Target: phosphoribosyltransferase family protein from *Larsenimonas rhizosphaerae* (possibly one domain of it)
Target sequence: MKQPLPMDHVFSPFLYDEDIAWLIVRFKHHADFRAGHNLFRLLEGHLYKVSDADSPALLPVPSHVSRCRERGFDPVCWLAQRVARRLAWPLLEAHKRRATPRQQQLTRAGRVKNQRQVFEVPDMTGKTVWLFDDVMTTGATLGSLAQACRARGACRVNALTLARTPASHESASMAAPPRRTP
Starting minibinder, the first parent sequence: SEELADEIFNKTYKGYQAGKLTYKEYDDFQDEVTDLLTELERASGGKDEEKIKKKFKKALERLEKAINR

In silico complex, binder last:
Amino acid sequence: MKQPLPMDHVFSPFLYDEDIAWLIVRFKHHADFRAGHNLFRLLEGHLYKVSDADSPALLPVPSHVSRCRERGFDPVCWLAQRVARRLAWPLLEAHKRRATPRQQQLTRAGRVKNQRQVFEVPDMTGKTVWLFDDVMTTGATLGSLAQACRARGACRVNALTLARTPASHESASMAAPPRRTP
Amino acid sequence: SEELADEIFNKTYKGYQAGKLTYKEYDDFQDEVTDLLTELERASGGKDEEKIKKKFKKALERLEKAINR
Repeated sequence: MKQPLPMDHVFSPFLYDEDIAWLIVRFKHHADFRAGHNLFRLLEGHLYKVSDADSPALLPVPSHVSRCRERGFDPVCWLAQRVARRLAWPLLEAHKRRATPRQQQLTRAGRVKNQRQVFEVPDMTGKTVWLFDDVMTTGATLGSLAQACRARGACRVNALTLARTPASHESASMAAPPRRTP
Repeated sequence: SEELADEIFNKTYKGYQAGKLTYKEYDDFQDEVTDLLTELERASGGKDEEKIKKKFKKALERLEKAINR
């Protein structure tokens, strides 16, 4: 369970608390673009900390049902486009591959967990790749994407997320007071 | 002005889903509205806010022309 993540560096400036969760739910599930704007503004204030001189590029985690460029709205892609613009970094694109019957059988049997082996990424030779997702929980999806990038020649693989979850039940056991809603 | 921002956001999204905007047009309008919202958040009073409201209205006019071309 405590295996090291395959990223060289992970930057997640916010904890996933009630305020962040509310904005993410509004943006992700209700197409509330003002919530999206607010999430970007929060993250934008921290982007000066992720400058990188060695051929940086941003690679958002792909959506299962839509692609950023084809469908116009994917919350992760929407945020990534604005982040890449602010950093003046190239924005790369990854895709999920369709599961073959063999891959479906291996997943059902429990031998292959998560979708780490189904990512297609562009050539990464000589690049420092920053993977992007809105929330990091276990890091399993980012780890699978990182391994795909290394297989394509990435020199370094980092991760940038807006938020990360705290340790699972520690916040509740500390009796933290309820947060106000926005 | 927040109402105008919501209108532009929704129309760009629906216009793109309907094939009435290219991806670049959709993304450019979304960026413009985001920048105007940032400008509005920094505004210090009604005179500045009215200037930004006019910018939202002009963006909405351009958007409607693009959708209806």

Every structure and every verdict on binding below comes from computation; nothing here has been measured in a laboratory.

## Trial 1: tyrosine 23 and glutamine 30 to alanine

Both edits sit on the binder's helix 2, and both cut a side chain back to a single methyl group. What happens when tyrosine 23 to alanine and glutamine 30 to alanine are made together?

Prediction: the pair is strongly damaging, and the parent sequence stays as it was. In the parent, binder Tyr23 lies against target Arg69 and hydrogen-bonds to target Gln81, while binder Gln30 rests on target Phe33 and hydrogen-bonds to target Trp78. With both edits the model can no longer place the binder reliably. Alanine is too small and nonpolar to replace those contacts, which probably contributes, but the two losses can't be separated.

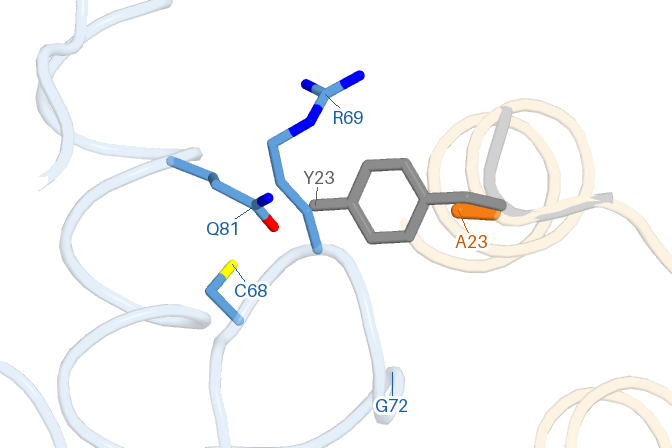
Tyrosine 23 to alanine laid onto the parent's pose, with the old side chain in gray, the new one in orange and the target's Cys68, Arg69, Gly72 and Gln81 in blue. These views use one predicted model apiece and draw its polar contacts as dashes; only those that persist from model to model count as bonds in the text.

## Trial 2: tyrosine 13 to arginine

On the binder's helix 1, tyrosine 13 to arginine swaps an aromatic ring for a long, positively charged chain. Does the interface accept it?

Prediction: no, this single edit is damaging, and it is not kept. Binder Tyr13 sits against two aromatic target residues, Phe33 and Phe73. The edited binder has no dependable modelled pose, so arginine's own contacts can't be read. A likely reason is that a charged chain suits this aromatic pocket less well than a ring does.

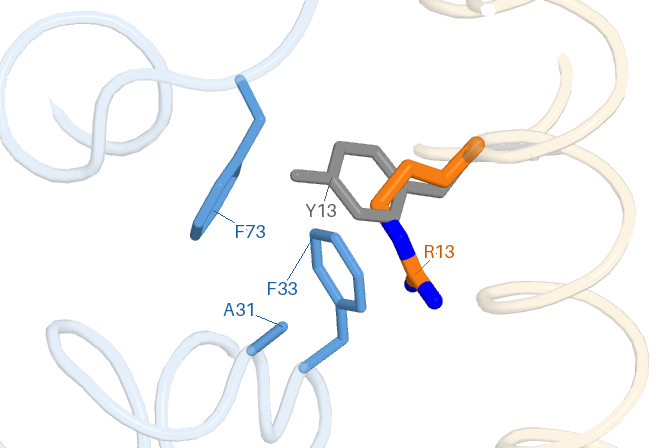
Tyrosine 13 to arginine laid onto the parent's pose, near the target's Ala31, Phe33 and Phe73.

## Trial 3: phenylalanine 9 to aspartate

One turn earlier on helix 1, phenylalanine 9 to aspartate replaces a greasy ring with a small negative charge. The target is rich in arginine, so could the charge pay its way?

Prediction: the edit is strongly damaging, and the parent sequence is unchanged. Binder Phe9 packs against target Phe33, and once it is aspartate the modelled placement becomes unreliable. Since this edit was made alone, the loss belongs to it. Aspartate offers no ring to set against Phe33, which is the probable cause.

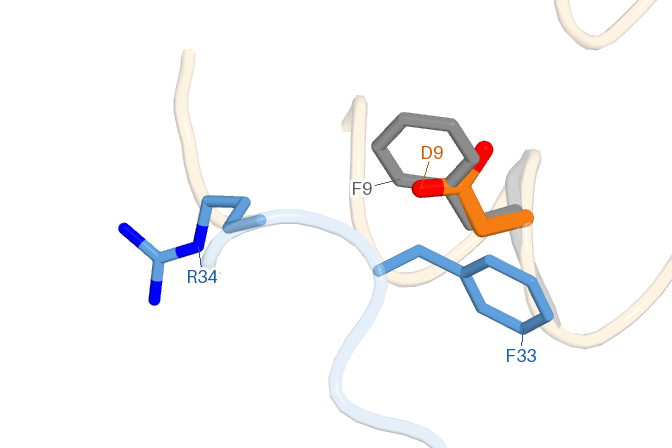
Phenylalanine 9 to aspartate laid onto the parent's pose, near the target's Phe33 and Arg34.

## Trial 4: glutamine 30 to glutamate, arginine 42 to isoleucine

Both positions are on helix 2. Glutamine 30 to glutamate keeps the size but adds a negative charge; arginine 42 to isoleucine removes a positive one. How does the pair fare?

Prediction: strongly damaging, so neither edit is carried forward. Binder Gln30 touches target Phe33 and hydrogen-bonds to target Trp78. Binder Arg42 lies near target Arg41, a like charge whose removal might have been expected to help. Any such benefit does not rescue the pair, whose pose is uncertain. The charge placed beside two aromatic residues may be the problem, though the trial can't prove it.

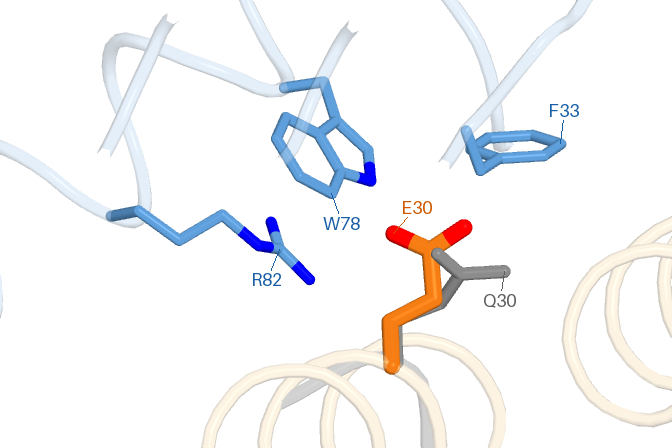
Glutamine 30 to glutamate laid onto the parent's pose, near the target's Phe33, Trp78 and Arg82.

## Trial 5: aspartate 48 to glutamate

This edit is on the binder's helix 3. Aspartate 48 to glutamate keeps the negative charge and lengthens the side chain slightly. Can so mild a change matter?

Prediction: it is advantageous, and glutamate 48 joins the parent sequence. Neither the old residue nor the new one has a steady contact with the target. The one recorded gain is elsewhere, where binder Thr34 now also packs against target Trp78. The contacts don't really explain the improvement.

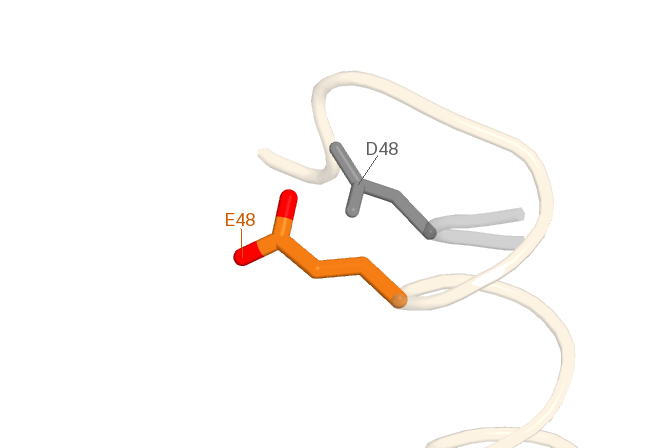
Aspartate 48 to glutamate, with no target residue close enough to be drawn.

## Trial 6: tyrosine 13 to arginine, threonine 34 to histidine

Tyrosine 13 to arginine returns on helix 1, now joined on helix 2 by threonine 34 to histidine, which brings in a larger, polar aromatic ring. Does the new parent or the new partner change the result?

Prediction: the combination is strongly damaging and is dropped. In this parent, binder Tyr13 packs on target Ala31, Phe33, Arg71, Gly72 and Phe73, and its side chain hydrogen-bonds to the backbone of Arg71. Binder Thr34 packs on target His37 and Trp78. The edited pose is not dependable. The loss fits the earlier result for arginine 13 alone, and says little about histidine 34.

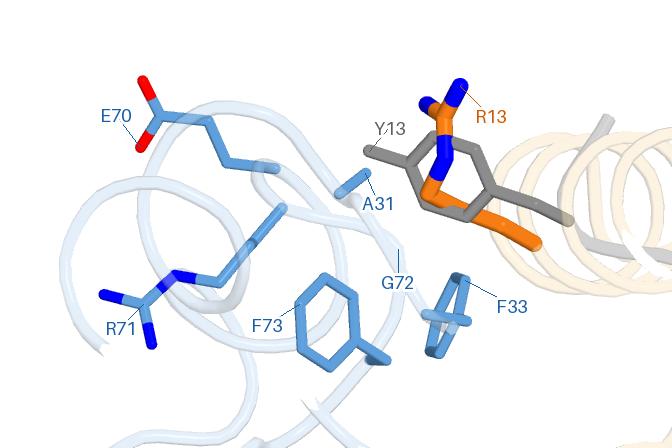
Tyrosine 13 to arginine, with the target's Ala31, Phe33, Glu70, Arg71, Gly72 and Phe73.

## Trial 7: glutamine 17 to tyrosine, arginine 42 to aspartate

Glutamine 17 to tyrosine adds a ring on helix 1, and arginine 42 to aspartate reverses a charge on helix 2. Is the modelled interaction stronger for it?

Prediction: it gets weaker, and the parent sequence stands. Yet binder Asp42 does form a salt bridge with target Arg41, where the old arginine faced a like charge. Residue 17 has only fleeting contact with the target before and after, shifting from Glu70 and Arg71 to Arg69, Glu70 and Gly72. A new salt bridge, then, doesn't guarantee a better design, and the contacts leave the loss unexplained.

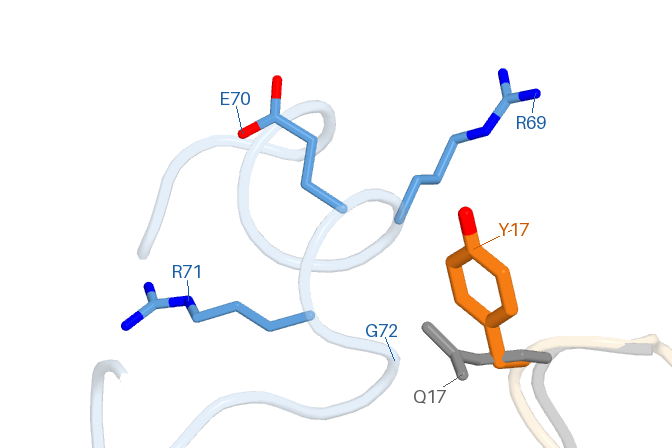
Glutamine 17 to tyrosine, with the target's Arg69, Glu70, Arg71 and Gly72.

## Trial 8: tyrosine 26 to methionine, threonine 34 to histidine

Two helix 2 positions change: tyrosine 26 to methionine gives up a ring for a flexible chain, and threonine 34 to histidine is tried with a different partner. What does the model make of them?

Prediction: the pair is advantageous, and both edits enter the parent sequence. Binder His34 hydrogen-bonds to target His37 and packs on His37, Phe40 and Arg41, a broader set of neighbors than threonine had, although Trp78 is given up. Binder Tyr26 had only marginal contact, and Met26 has none that lasts. Histidine's size and polarity plausibly help, but the edits were not separated. Salt bridges also shift: binder Asp27 gains one to target Arg85 as binder Asp35 loses its own.

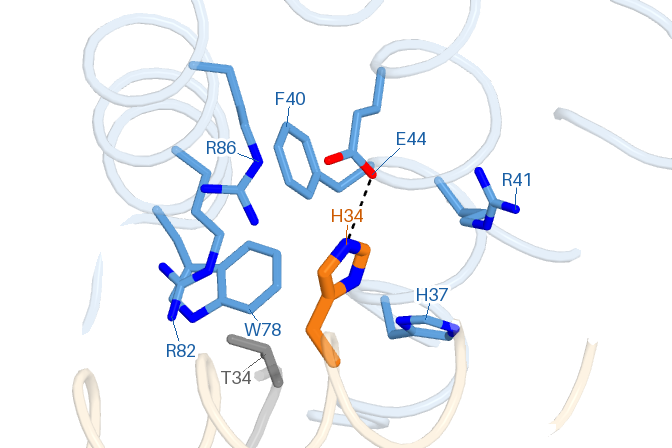
Threonine 34 to histidine, with the target's His37, Phe40, Arg41, Glu44, Trp78, Arg82 and Arg86.

## Trial 9: aspartate 27 to leucine, glutamine 30 to methionine

On helix 2, aspartate 27 to leucine and glutamine 30 to methionine both trade polar side chains for greasy ones. Would a more hydrophobic face be welcome?

Prediction: it is strongly damaging, and neither edit is kept. Binder Asp27 makes salt bridges to target Arg82 and Arg85, and binder Gln30 again pairs packing on Phe33 with a hydrogen bond to Trp78. Leucine and methionine can make neither the salt bridges nor the side-chain hydrogen bond, a likely part of the loss. The edited pose is too uncertain to say more.

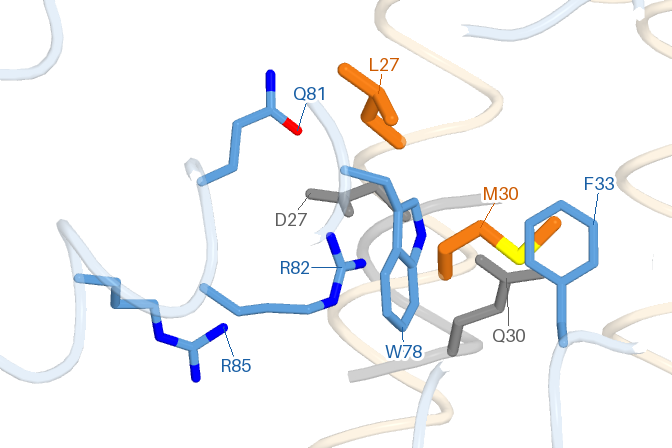
Aspartate 27 to leucine and glutamine 30 to methionine, with the target's Phe33, Trp78, Gln81, Arg82 and Arg85.

## Trial 10: tyrosine 16 to aspartate, glutamine 17 to methionine

These neighbors are on helix 1. Tyrosine 16 to aspartate swaps a large ring for a short charged group, and glutamine 17 to methionine removes polarity. Can the helix spare them?

Prediction: the pair is strongly damaging, leaving the parent sequence as it was. The side chain of binder Tyr16 packs on target Gly72 and hydrogen-bonds to its backbone, whereas binder Gln17 only grazes Arg71. Losing the tyrosine's reach is the more plausible cause, but the model gives no firm pose and the edits were never split.

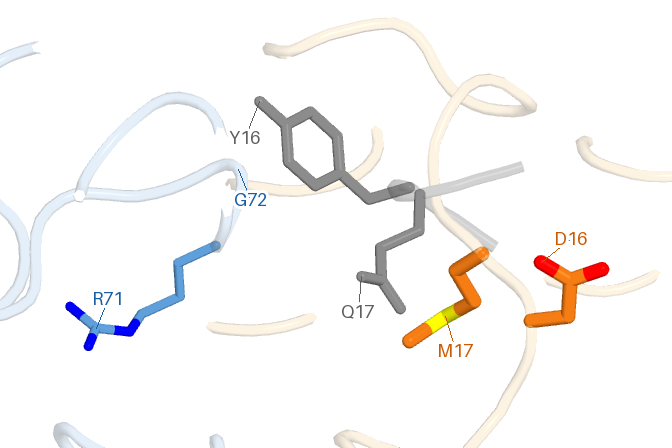
Tyrosine 16 to aspartate and glutamine 17 to methionine laid onto the parent's pose, near the target's Arg71 and Gly72.

## Trial 11: phenylalanine 9 to tryptophan, aspartate 27 to glutamine

Phenylalanine 9 to tryptophan enlarges a ring on helix 1, while aspartate 27 to glutamine removes a charge on helix 2. Is that a good exchange?

Prediction: yes, the modelled interaction gets stronger, and both edits are carried forward. Binder Trp9 keeps the phenylalanine's neighbors, target Phe33, Arg34 and His37. Binder Gln27 gives up salt bridges to Arg82 and Arg85, but packs on Trp78 and hydrogen-bonds to Arg82. Tryptophan's larger aromatic surface may help, though credit can't be divided between the two.

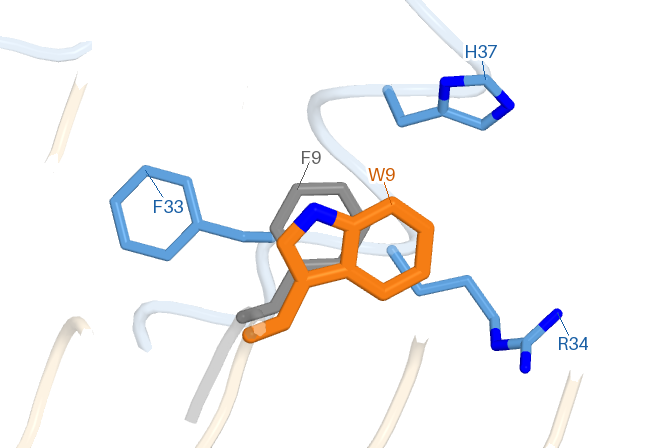
Phenylalanine 9 to tryptophan, with the target's Phe33, Arg34 and His37.

## Trial 12: tyrosine 23 and glutamine 30 to alanine

The helix 2 pair from the first trial, tyrosine 23 to alanine and glutamine 30 to alanine, is made again in a parent that has since changed at five positions. Is it tolerated now?

Prediction: it is still strongly damaging, and it is rejected. Binder Tyr23 now packs on target Phe73, and binder Gln30 keeps its contacts with Phe33 and Trp78. Cutting both away again leaves no trustworthy pose, consistent with alanine being too small for these places.

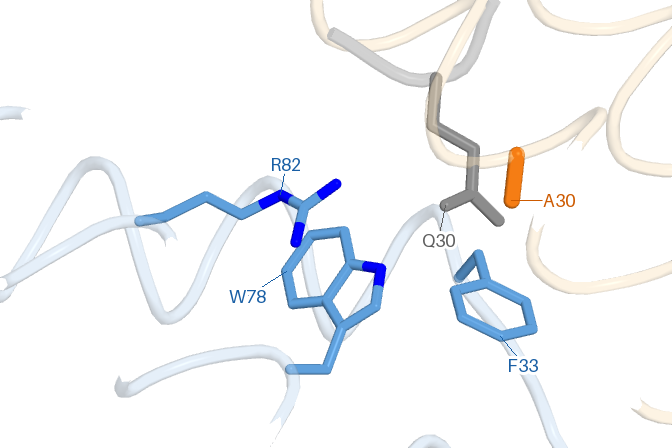
Glutamine 30 to alanine, with the target's Phe33, Trp78 and Arg82.

## Trial 13: tyrosine 13 to arginine

Tyrosine 13 to arginine is also repeated alone in the newer parent. Does Trp9, one turn away on helix 1, alter the answer?

Prediction: the edit is strongly damaging, and tyrosine stays. This time there are contacts to read: binder Arg13 packs on target Ala31, Arg71, Gly72 and Phe73, but no longer on Phe33. The whole binder shifts, binder Trp9 leaves Arg34 and His37, and binder Tyr16 loses its hydrogen bond to the Gly72 backbone. Placing a positive charge beside target Arg71 is probably unhelpful.

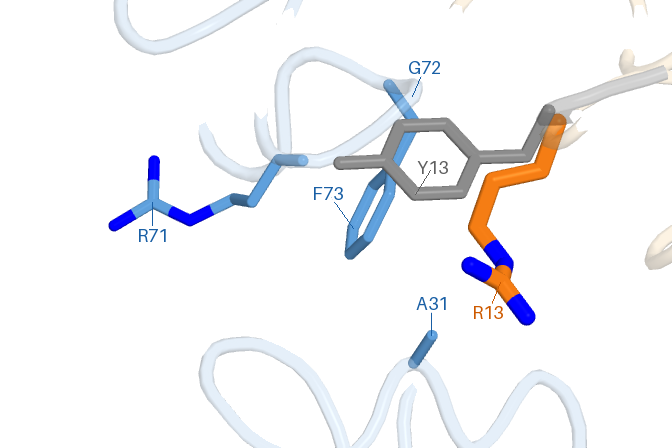
Tyrosine 13 to arginine, the old binder laid onto the new pose, with the target's Ala31, Arg71, Gly72 and Phe73.

## Trial 14: tryptophan 9 to phenylalanine, tyrosine 23 to alanine

Tryptophan 9 to phenylalanine restores the original helix 1 ring, and tyrosine 23 to alanine removes one from helix 2. Does the binder hold its place?

Prediction: it does not; the pair is strongly damaging and is discarded. The binder is modelled in a different pose, where Phe9 has no steady contact and Ala23 lies near target Asp19, Trp22 and Leu23. Reduced aromatic surface is a reasonable explanation, but it can't be pinned on either edit.

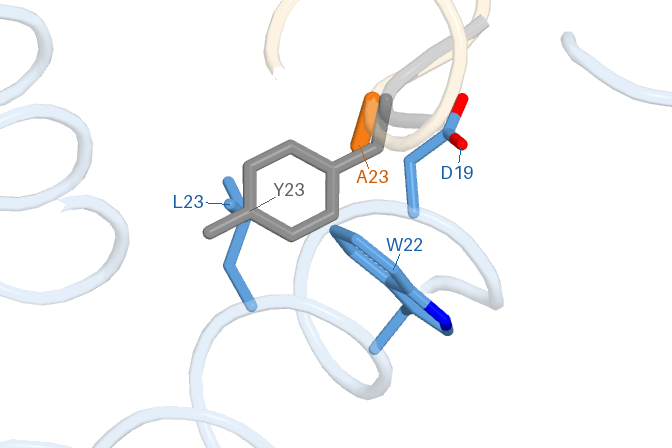
Tyrosine 23 to alanine, the old binder laid onto the new pose, with the target's Asp19, Trp22 and Leu23.

## Trial 15: glutamine 17 to tyrosine, glutamine 30 to alanine

Here glutamine 17 to tyrosine adds a ring on helix 1 as glutamine 30 to alanine trims helix 2. Can one offset the other?

Prediction: no, the result is strongly damaging, and the parent sequence remains. Binder Gln17 has little contact to lose, while binder Gln30 has its packing on Phe33 and its hydrogen bond to Trp78. Losing the latter is the likelier cause, though no reliable pose confirms it.

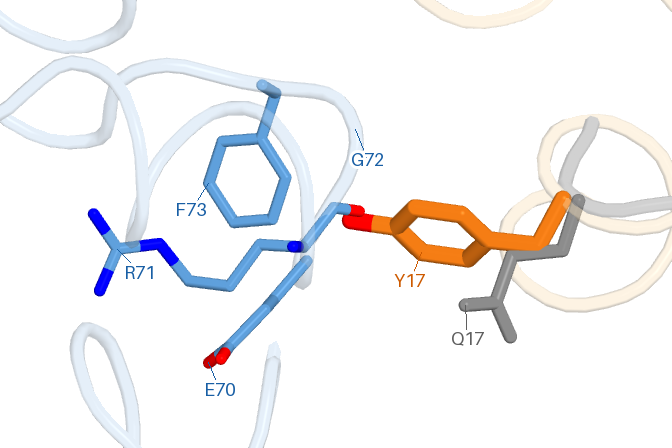
Glutamine 17 to tyrosine laid onto the parent's pose, near the target's Glu70, Arg71, Gly72 and Phe73.

## Trial 16: tryptophan 9 to phenylalanine, lysine 51 to alanine

Tryptophan 9 to phenylalanine is tried with a new partner, lysine 51 to alanine on helix 3. How much does the larger ring matter?

Prediction: the pair is strongly damaging, and neither edit is kept. Binder Phe9 still packs on target Phe33, Arg34 and His37, and residue 51 has no steady target contact in either form. Elsewhere, binder Gln27 loses its packing on Trp78 and binder His34 its hydrogen bond to Glu44. The smaller ring may fill the site less well, but these contacts only partly account for so large a drop.

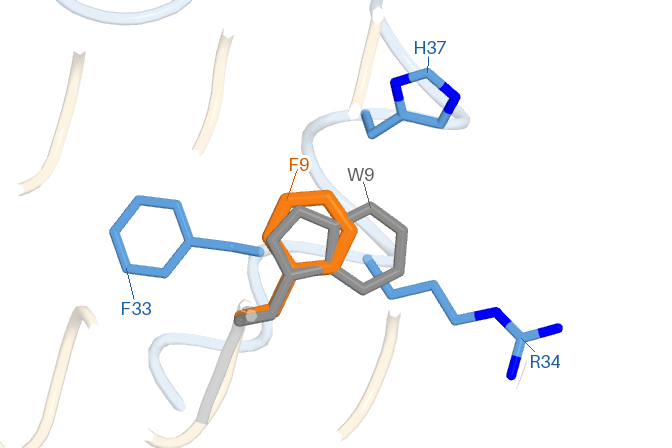
Tryptophan 9 to phenylalanine, with the target's Phe33, Arg34 and His37.

## The overall best

The best design is the parent sequence set in trial 11. It carries tryptophan 9, methionine 26, glutamine 27, histidine 34 and glutamate 48, and is predicted to bind far better than the starting minibinder.

Final sequence: SEELADEIWNKTYKGYQAGKLTYKEMQDFQDEVHDLLTELERASGGKEEEKIKKKFKKALERLEKAINR

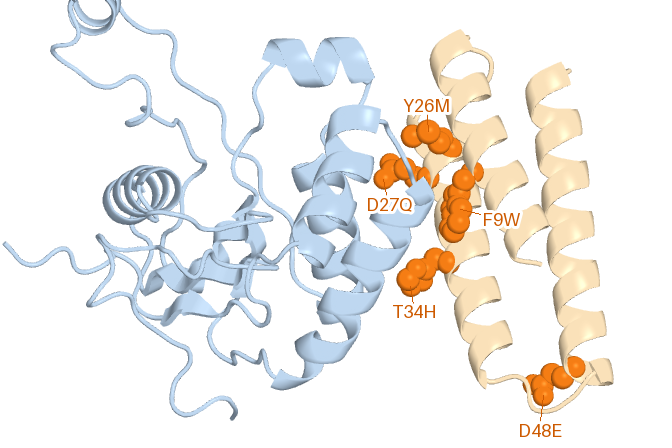
The whole final complex, with the target in pale blue, the binder in pale orange and the side chains that differ from the start as orange spheres.

## What this target wants from a binder

The predictions favor aromatic side chains on helix 1, set against the target's Phe33 and Phe73. Position 9 needs a ring: aspartate alone is strongly damaging, and tryptophan looks better than phenylalanine, though every swap between those two came with another edit. Position 13 favors tyrosine, and arginine fails there each time, twice on its own. Tyrosine 16 appears useful for reaching the Gly72 backbone, but its replacement was tested only alongside a change at 17.

On helix 2, position 30 seems to want glutamine, which can both pack on Phe33 and hydrogen-bond to Trp78. Alanine, glutamate and methionine all appear in strongly damaging pairs, never alone. Tyrosine 23 is best kept, with the same caution. Histidine at 34 and glutamine at 27 belong to favored pairs, so their individual worth is unproven.

The target's arginines invite acidic partners: in the final model, binder Asp6, Asp31 and Glu41 form salt bridges to them, though none of these was tested by an edit. Charge is no cure-all, since aspartate 42 gains a salt bridge within a pair that loses overall. The predictions advise against putting charge in place of the helix 1 rings, or trimming helix 2 to alanine. Glutamate 48 is a reminder that a helpful edit can lie away from the interface, for reasons the contacts don't show.